# A minibinder for an actinomycete nitroreductase domain

Our target is a nitroreductase domain-containing protein from Actinomycetes.

Target sequence: MTGNTPTKTFPIHDALEARRSPRAYSAKAELTPEQVGPLFEAARWAASSGNSQPWSFVVGFRGDEVFSTILGTLASGNALWAEHASALVANIARTHTEEGKALFHAWYDVGQAVAHLSVQATVEGILVHQMAGFDAEALGVALGLDDHHRVVTVMTLGLQGDVSDLPENLQERERAPRVRRPLGQSVSGSANYA

Starting binder: GKEYKIDFGKERKFKDKDGDDVSVRILKGSKKDEKNNTYIVYAIIIKRKKDKTLVVRILKYRWNYKTGELEFLKERKREQKRR

Predicted starting complex, target first:
Amino acid sequence: MTGNTPTKTFPIHDALEARRSPRAYSAKAELTPEQVGPLFEAARWAASSGNSQPWSFVVGFRGDEVFSTILGTLASGNALWAEHASALVANIARTHTEEGKALFHAWYDVGQAVAHLSVQATVEGILVHQMAGFDAEALGVALGLDDHHRVVTVMTLGLQGDVSDLPENLQERERAPRVRRPLGQSVSGSANYA
Amino acid sequence: GKEYKIDFGKERKFKDKDGDDVSVRILKGSKKDEKNNTYIVYAIIIKRKKDKTLVVRILKYRWNYKTGELEFLKERKREQKRR
């Protein structure tokens, strides 16, 4: 944790406040399936529309084929730091039932599952960073996904590394103060905070 | 001893002989095996054909950093026509 914490209007759980999206990972630290298991368990307990549970996750650990496959589809600006993570995960939404009915909230539901995962990771001391900068079509093909499944985001899992190992522009971003808009800009109606 | 090096992670883009767009990236896939002077490496090749077919090849090699030899081990290839 390298930035100022924004002023809170109300207290929140420490894990929610502490959660961040860092880029400086230890290139030596490894994570095992047992260590990441609680993260995916937390995701499994997320609410979903109609209990559809449309999330799925493809996990690669640094040095294995799955990790290399995901890494190979990242935009170069992301690959340069994400390669040092202990794991890369493709976060996948099932967009249709087997019968072909659209699951309108699948993207939203995957977002909730990953939010659960991210908070659990903070409790476990595991860092998470989601990214959109990847070739989603190529990754979907590489993973054998059909047209009822799509990769929503790719995320890193890892342990804290040295910020000084990042390129200077990314060091600046890592150290930047955290910013949150005033609560009243996102909440309105009967609960008015501004 | 002399060691041969690979530019791991560098994306190279080009058009092949058929005019298809190709992207290649070579990635380090294992820890150094000092007994045998090797790494596992992966080449990730993404080709976008004119007919909108997307081809992804994942090539696994053993790289000897003392000799410069690259031993092919395995290929996984998947393709899909895009809409």

The binder lays its strands across the target's helices and loops. Strand 2 meets the target around Ser68 and Leu71, while strands 3 to 5 reach from the target's Glu65 to its Glu137 and Val141. Every structure and outcome here is a computed prediction, with no laboratory measurement behind it.

## Strand 2 and the nearby loop

We begin with asparagine in place of Leu27, which rests against the target's Ser68 and Leu71. Predicted target engagement improves greatly, and this becomes the parent sequence, the one to beat. Asn27 still touches Leu71 and hydrogen-bonds to the Ser68 backbone, so a small polar group may suit this spot. Farther away, binder Arg83 gains a salt bridge to target Asp147.

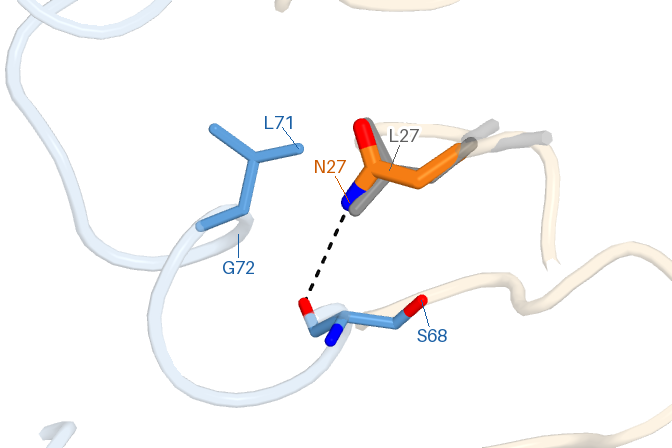
Asparagine (orange) in place of Leu27 (gray), with target Ser68, Leu71 and Gly72 (blue). In every panel, a dashed line is a polar contact in that particular model; the text goes by what most predictions agree on, which may be fewer bonds.

Next come asparagine in place of Gly29, a loop residue grazing target Gly63 and Asp64, and isoleucine in place of Leu54, which lies on target Glu137, Ala138 and Val141. This variant is predicted to bind more tightly, and both mutations stay. Asn29 meets target Phe67 and hydrogen-bonds to Ser68, while Ile54 gives up Ala138. Either could be responsible.

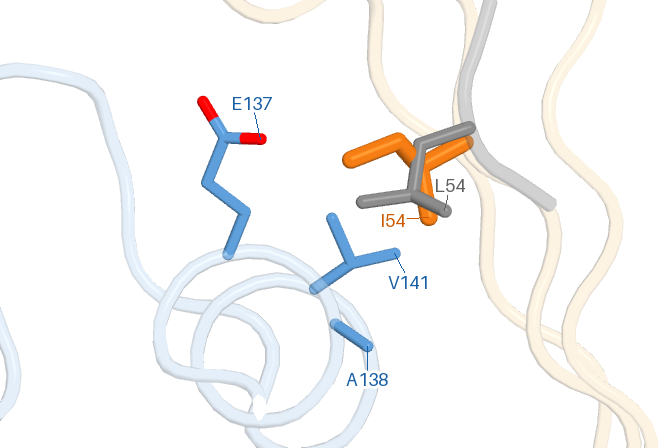
Isoleucine in place of Leu54, with target Glu137, Ala138 and Val141.

## The charged side chains and their neighbors

Now take phenylalanine in place of Arg76 and lysine in place of Arg83, which form salt bridges with target Glu65 and Asp147, respectively. Basically, the pair pushes predicted binding down, so we keep the parent. Phe76 only brushes the target and Lys83 finds no stable partner. The lost charge pairing is the likely cost.

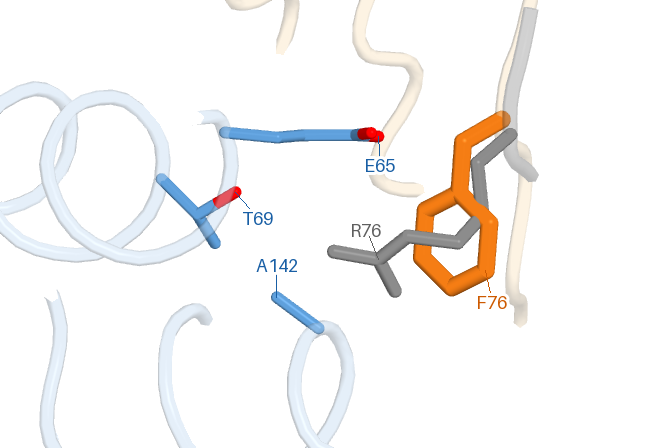
Phenylalanine in place of Arg76, with target Glu65, Thr69 and Ala142.

On strand 3, Arg48 pairs with target Asp135 and Glu137. On strand 5, Gln80 touches target Val141 and hydrogen-bonds to the Leu145 backbone. We try methionine in place of Arg48 and leucine in place of Gln80. Modelled engagement falls sharply, and no reliable pose emerges. Neither newcomer could supply those polar interactions, which may be why.

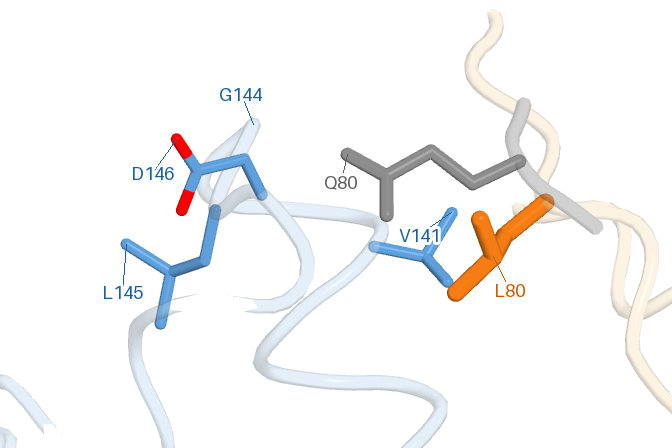
Leucine in place of Gln80, with target Val141, Gly144, Leu145 and Asp146.

What about glutamine in place of Arg48, with arginine in place of Ile54, the neighbor of target Glu137 and Val141? This variant is expected to bind far less tightly. Gln48 makes no lasting contact, and Arg54 takes over the Asp135 bridge but leaves Val141. Moving the charge apparently cannot replace the original arrangement.

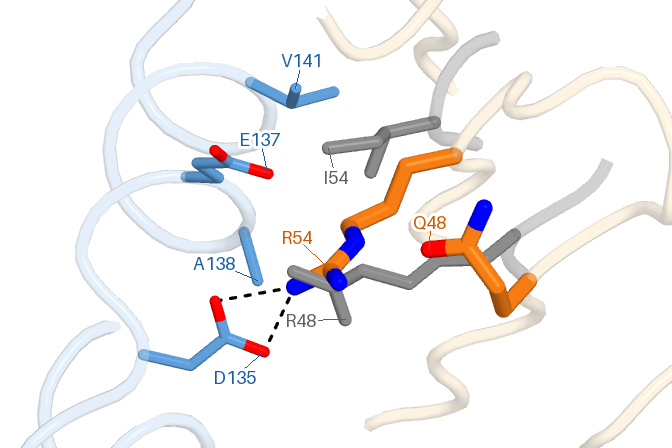
Arginine in place of Ile54 and glutamine in place of Arg48, with target Asp135, Glu137, Ala138 and Val141.

Back at the same acidic pair and the Leu145 backbone, we put tyrosine in place of Arg48 and histidine in place of Gln80. These push predicted binding steeply downward. The pose shifts, with Tyr48 hydrogen-bonding to target Asp135 and His80 to target Asp147. Such bonds may be poor substitutes for Arg48's salt bridges.

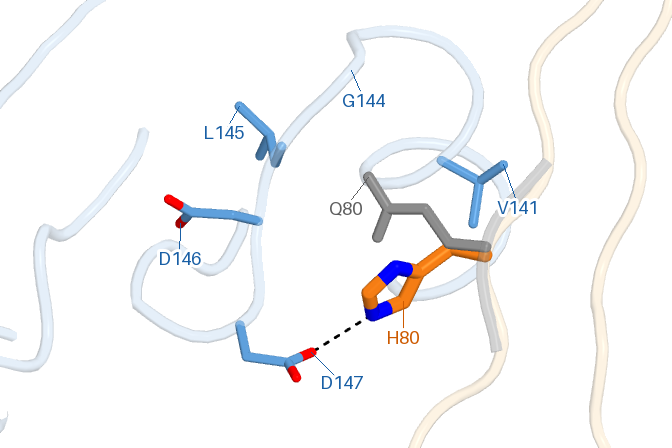
Histidine in place of Gln80, with target Val141 and Gly144 through Asp147.

Binder Arg25 hydrogen-bonds to target Ser76 and the backbone of Leu71, Gly72 and Leu74. We combine threonine in place of Arg25 with glutamate in place of Arg48, beside the target's acidic pair. Computed engagement is greatly reduced, and the binder has no dependable placement. Glu48 would plausibly repel those acids, though both mutations could contribute.

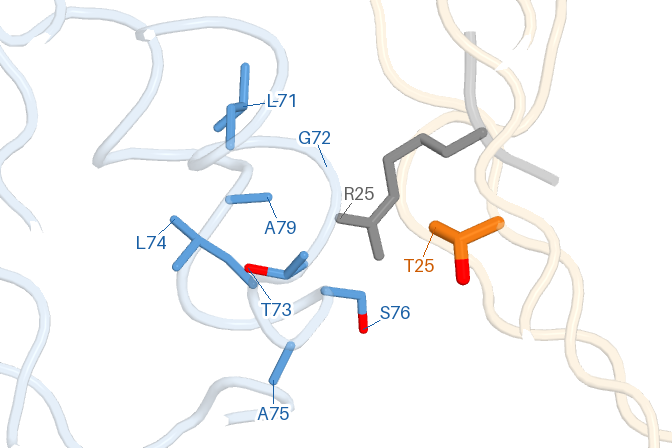
Threonine in place of Arg25, with target Leu71 through Ser76 and Ala79.

With the parent unchanged, we try lysine in place of Arg76, the partner of target Glu65. This variant is predicted to bind about as tightly and is not adopted. The salt bridge survives, suggesting that either positive side chain serves.

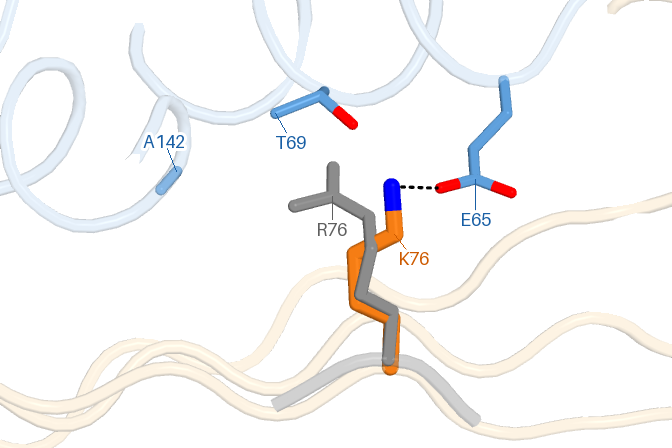
Lysine in place of Arg76, with target Glu65, Thr69 and Ala142.

## Along the target's Leu71 and Gly72

Consider lysine in place of Arg25, which bonds to the target's backbone and Ser76. Predicted binding goes essentially nowhere, and the parent stands. Lys25 keeps the Leu74 backbone bond and leans on Gly72, so arginine's wider network seems dispensable.

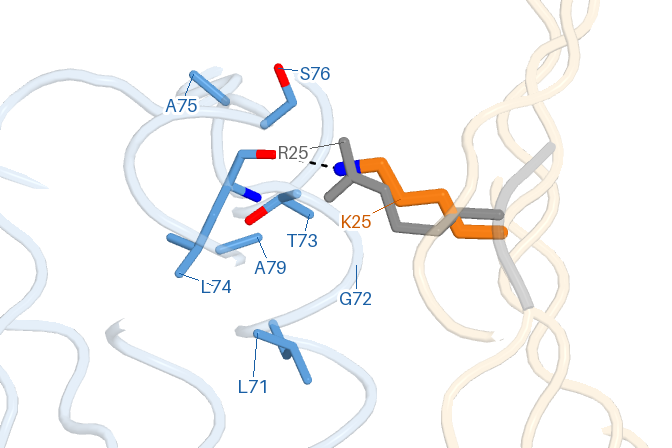
Lysine in place of Arg25, with target Leu71 through Ser76 and Ala79.

Next we have glutamine in place of Asn27, now simply touching target Leu71, and histidine in place of Lys74, which pairs with target Glu65. Modelled engagement is comparable, and neither is kept. Gln27 holds Leu71 and His74 hydrogen-bonds to Glu65, perhaps preserving enough of each role.

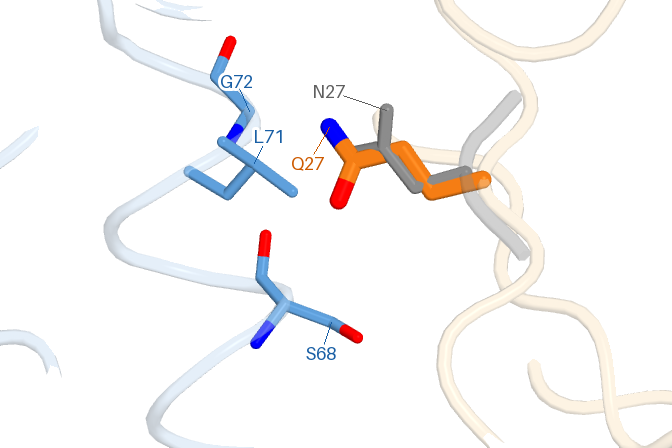
Glutamine in place of Asn27, with target Ser68, Leu71 and Gly72.

Isoleucine in place of Arg25 changes the same hydrogen-bonding residue. This variant is expected to bind about as tightly as the parent, which we retain. Ile25 merely sits against target Gly72, so those bonds apparently add little. That points toward Glu48 as the trouble in the threonine variant, without proving it.

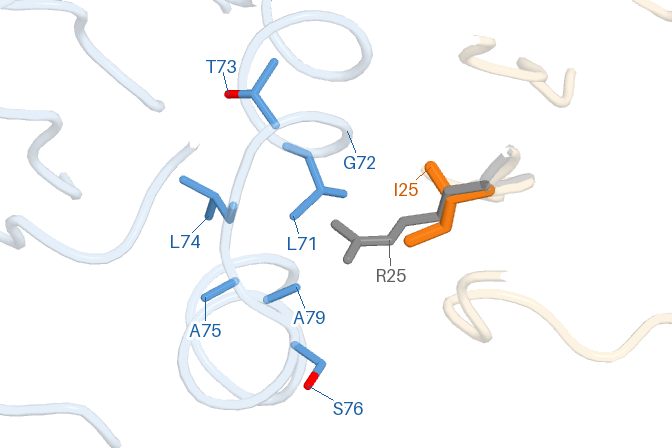
Isoleucine in place of Arg25, with target Leu71 through Ser76 and Ala79.

## Around the target's Glu65 and Thr69

Here we put alanine in place of Asn29, which contacts target Phe67 and Ser68, and valine in place of Ile58, which skims target Glu65 and Thr69. Together they push predicted binding upward, giving a new parent. Ala29 settles against target Gly63 and Val58 against Thr69. Smaller side chains may seat the binder better, though we cannot apportion the credit.

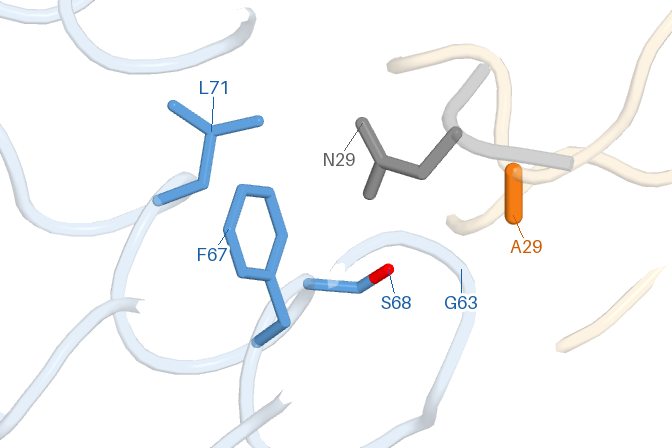
Alanine in place of Asn29, with target Gly63, Phe67, Ser68 and Leu71.

Then come leucine in place of Tyr42, which lies on target Glu65 and Ser68, and lysine in place of Ile54, over target Glu137 and Val141. Predicted engagement drops greatly. The binder adopts another pose, where Leu42 has no consistent contact and Lys54 pairs with Glu137. As with arginine there, losing Val141 may outweigh a new salt bridge.

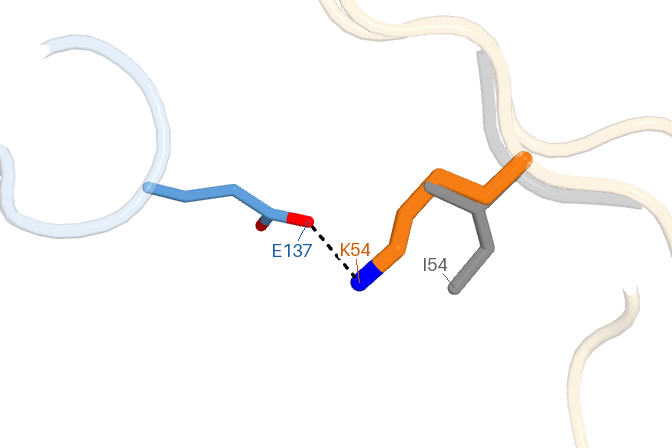
Lysine in place of Ile54, with target Glu137 and the old binder overlaid on the new pose.

From the same parent, we try tyrosine in place of Ala29, beside target Gly63, and glutamine in place of Val58, beside target Thr69. This variant is predicted to bind far less tightly and is dropped. Tyr29 spreads over target Asp64, Glu65 and Ser68, Gln58 hydrogen-bonds to Thr69, and binder Tyr42 leaves Glu65. Crowding is possible, but the contacts offer no clear explanation.

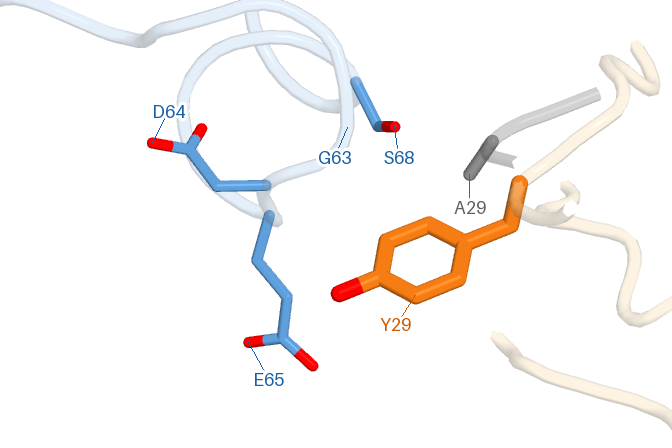
Tyrosine in place of Ala29, with target Gly63, Asp64, Glu65 and Ser68.

Now take histidine in place of Tyr42, on target Glu65 and Ser68, with leucine in place of Val58, on target Thr69. Basically, predicted binding stays put, and so does the parent. His42 keeps both contacts and hydrogen-bonds to Ser68, while Leu58 turns to Glu65. A polar ring and a hydrophobic neighbor seem sufficient.

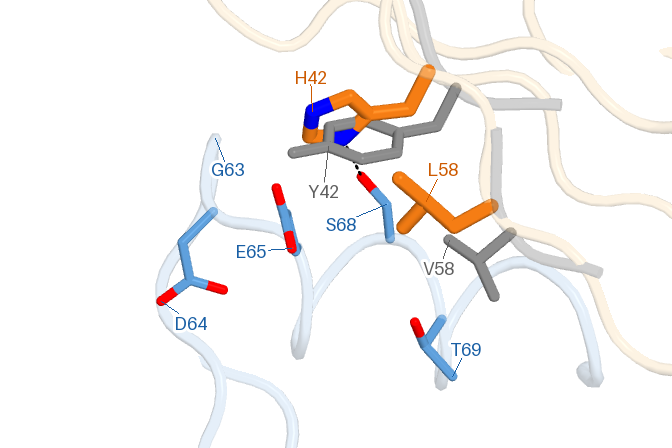
Histidine in place of Tyr42 and leucine in place of Val58, with target Gly63, Asp64, Glu65, Ser68 and Thr69.

## The whole interface

The best design carries Asn27, Ala29, Ile54 and Val58. It is predicted to bind far better than the start, with a confidently modelled interface.

Final binder: GKEYKIDFGKERKFKDKDGDDVSVRINKASKKDEKNNTYIVYAIIIKRKKDKTIVVRVLKYRWNYKTGELEFLKERKREQKRR

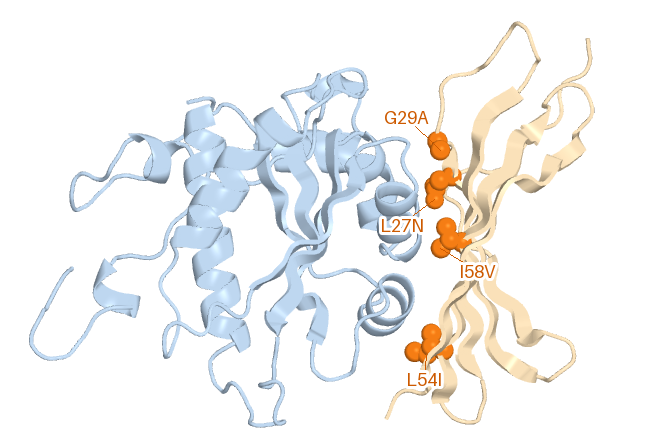
The final complex, with the target pale blue, the binder pale orange and the changed side chains as orange spheres.

So what does this target want? The predictions favor arginine at binder position 48, facing target Asp135 and Glu137. Every variant replacing it fares much worse, although each carries another mutation. They also favor hydrophobic residues at binder positions 54 and 58, against target Val141 and Thr69. The untested Ile44, Ile46, Val56 and Arg78 provide further binder contacts.

The clearest single gain is asparagine over leucine at binder position 27. Elsewhere on the binder, the models favor a small residue at 29, a polar ring at 42 and a positive charge at 76, while 25 is tolerant. With the caution that paired mutations demand, they suggest keeping Gln80 and Arg83, and avoiding positive charge at 54 or tyrosine at 29 combined with glutamine at 58.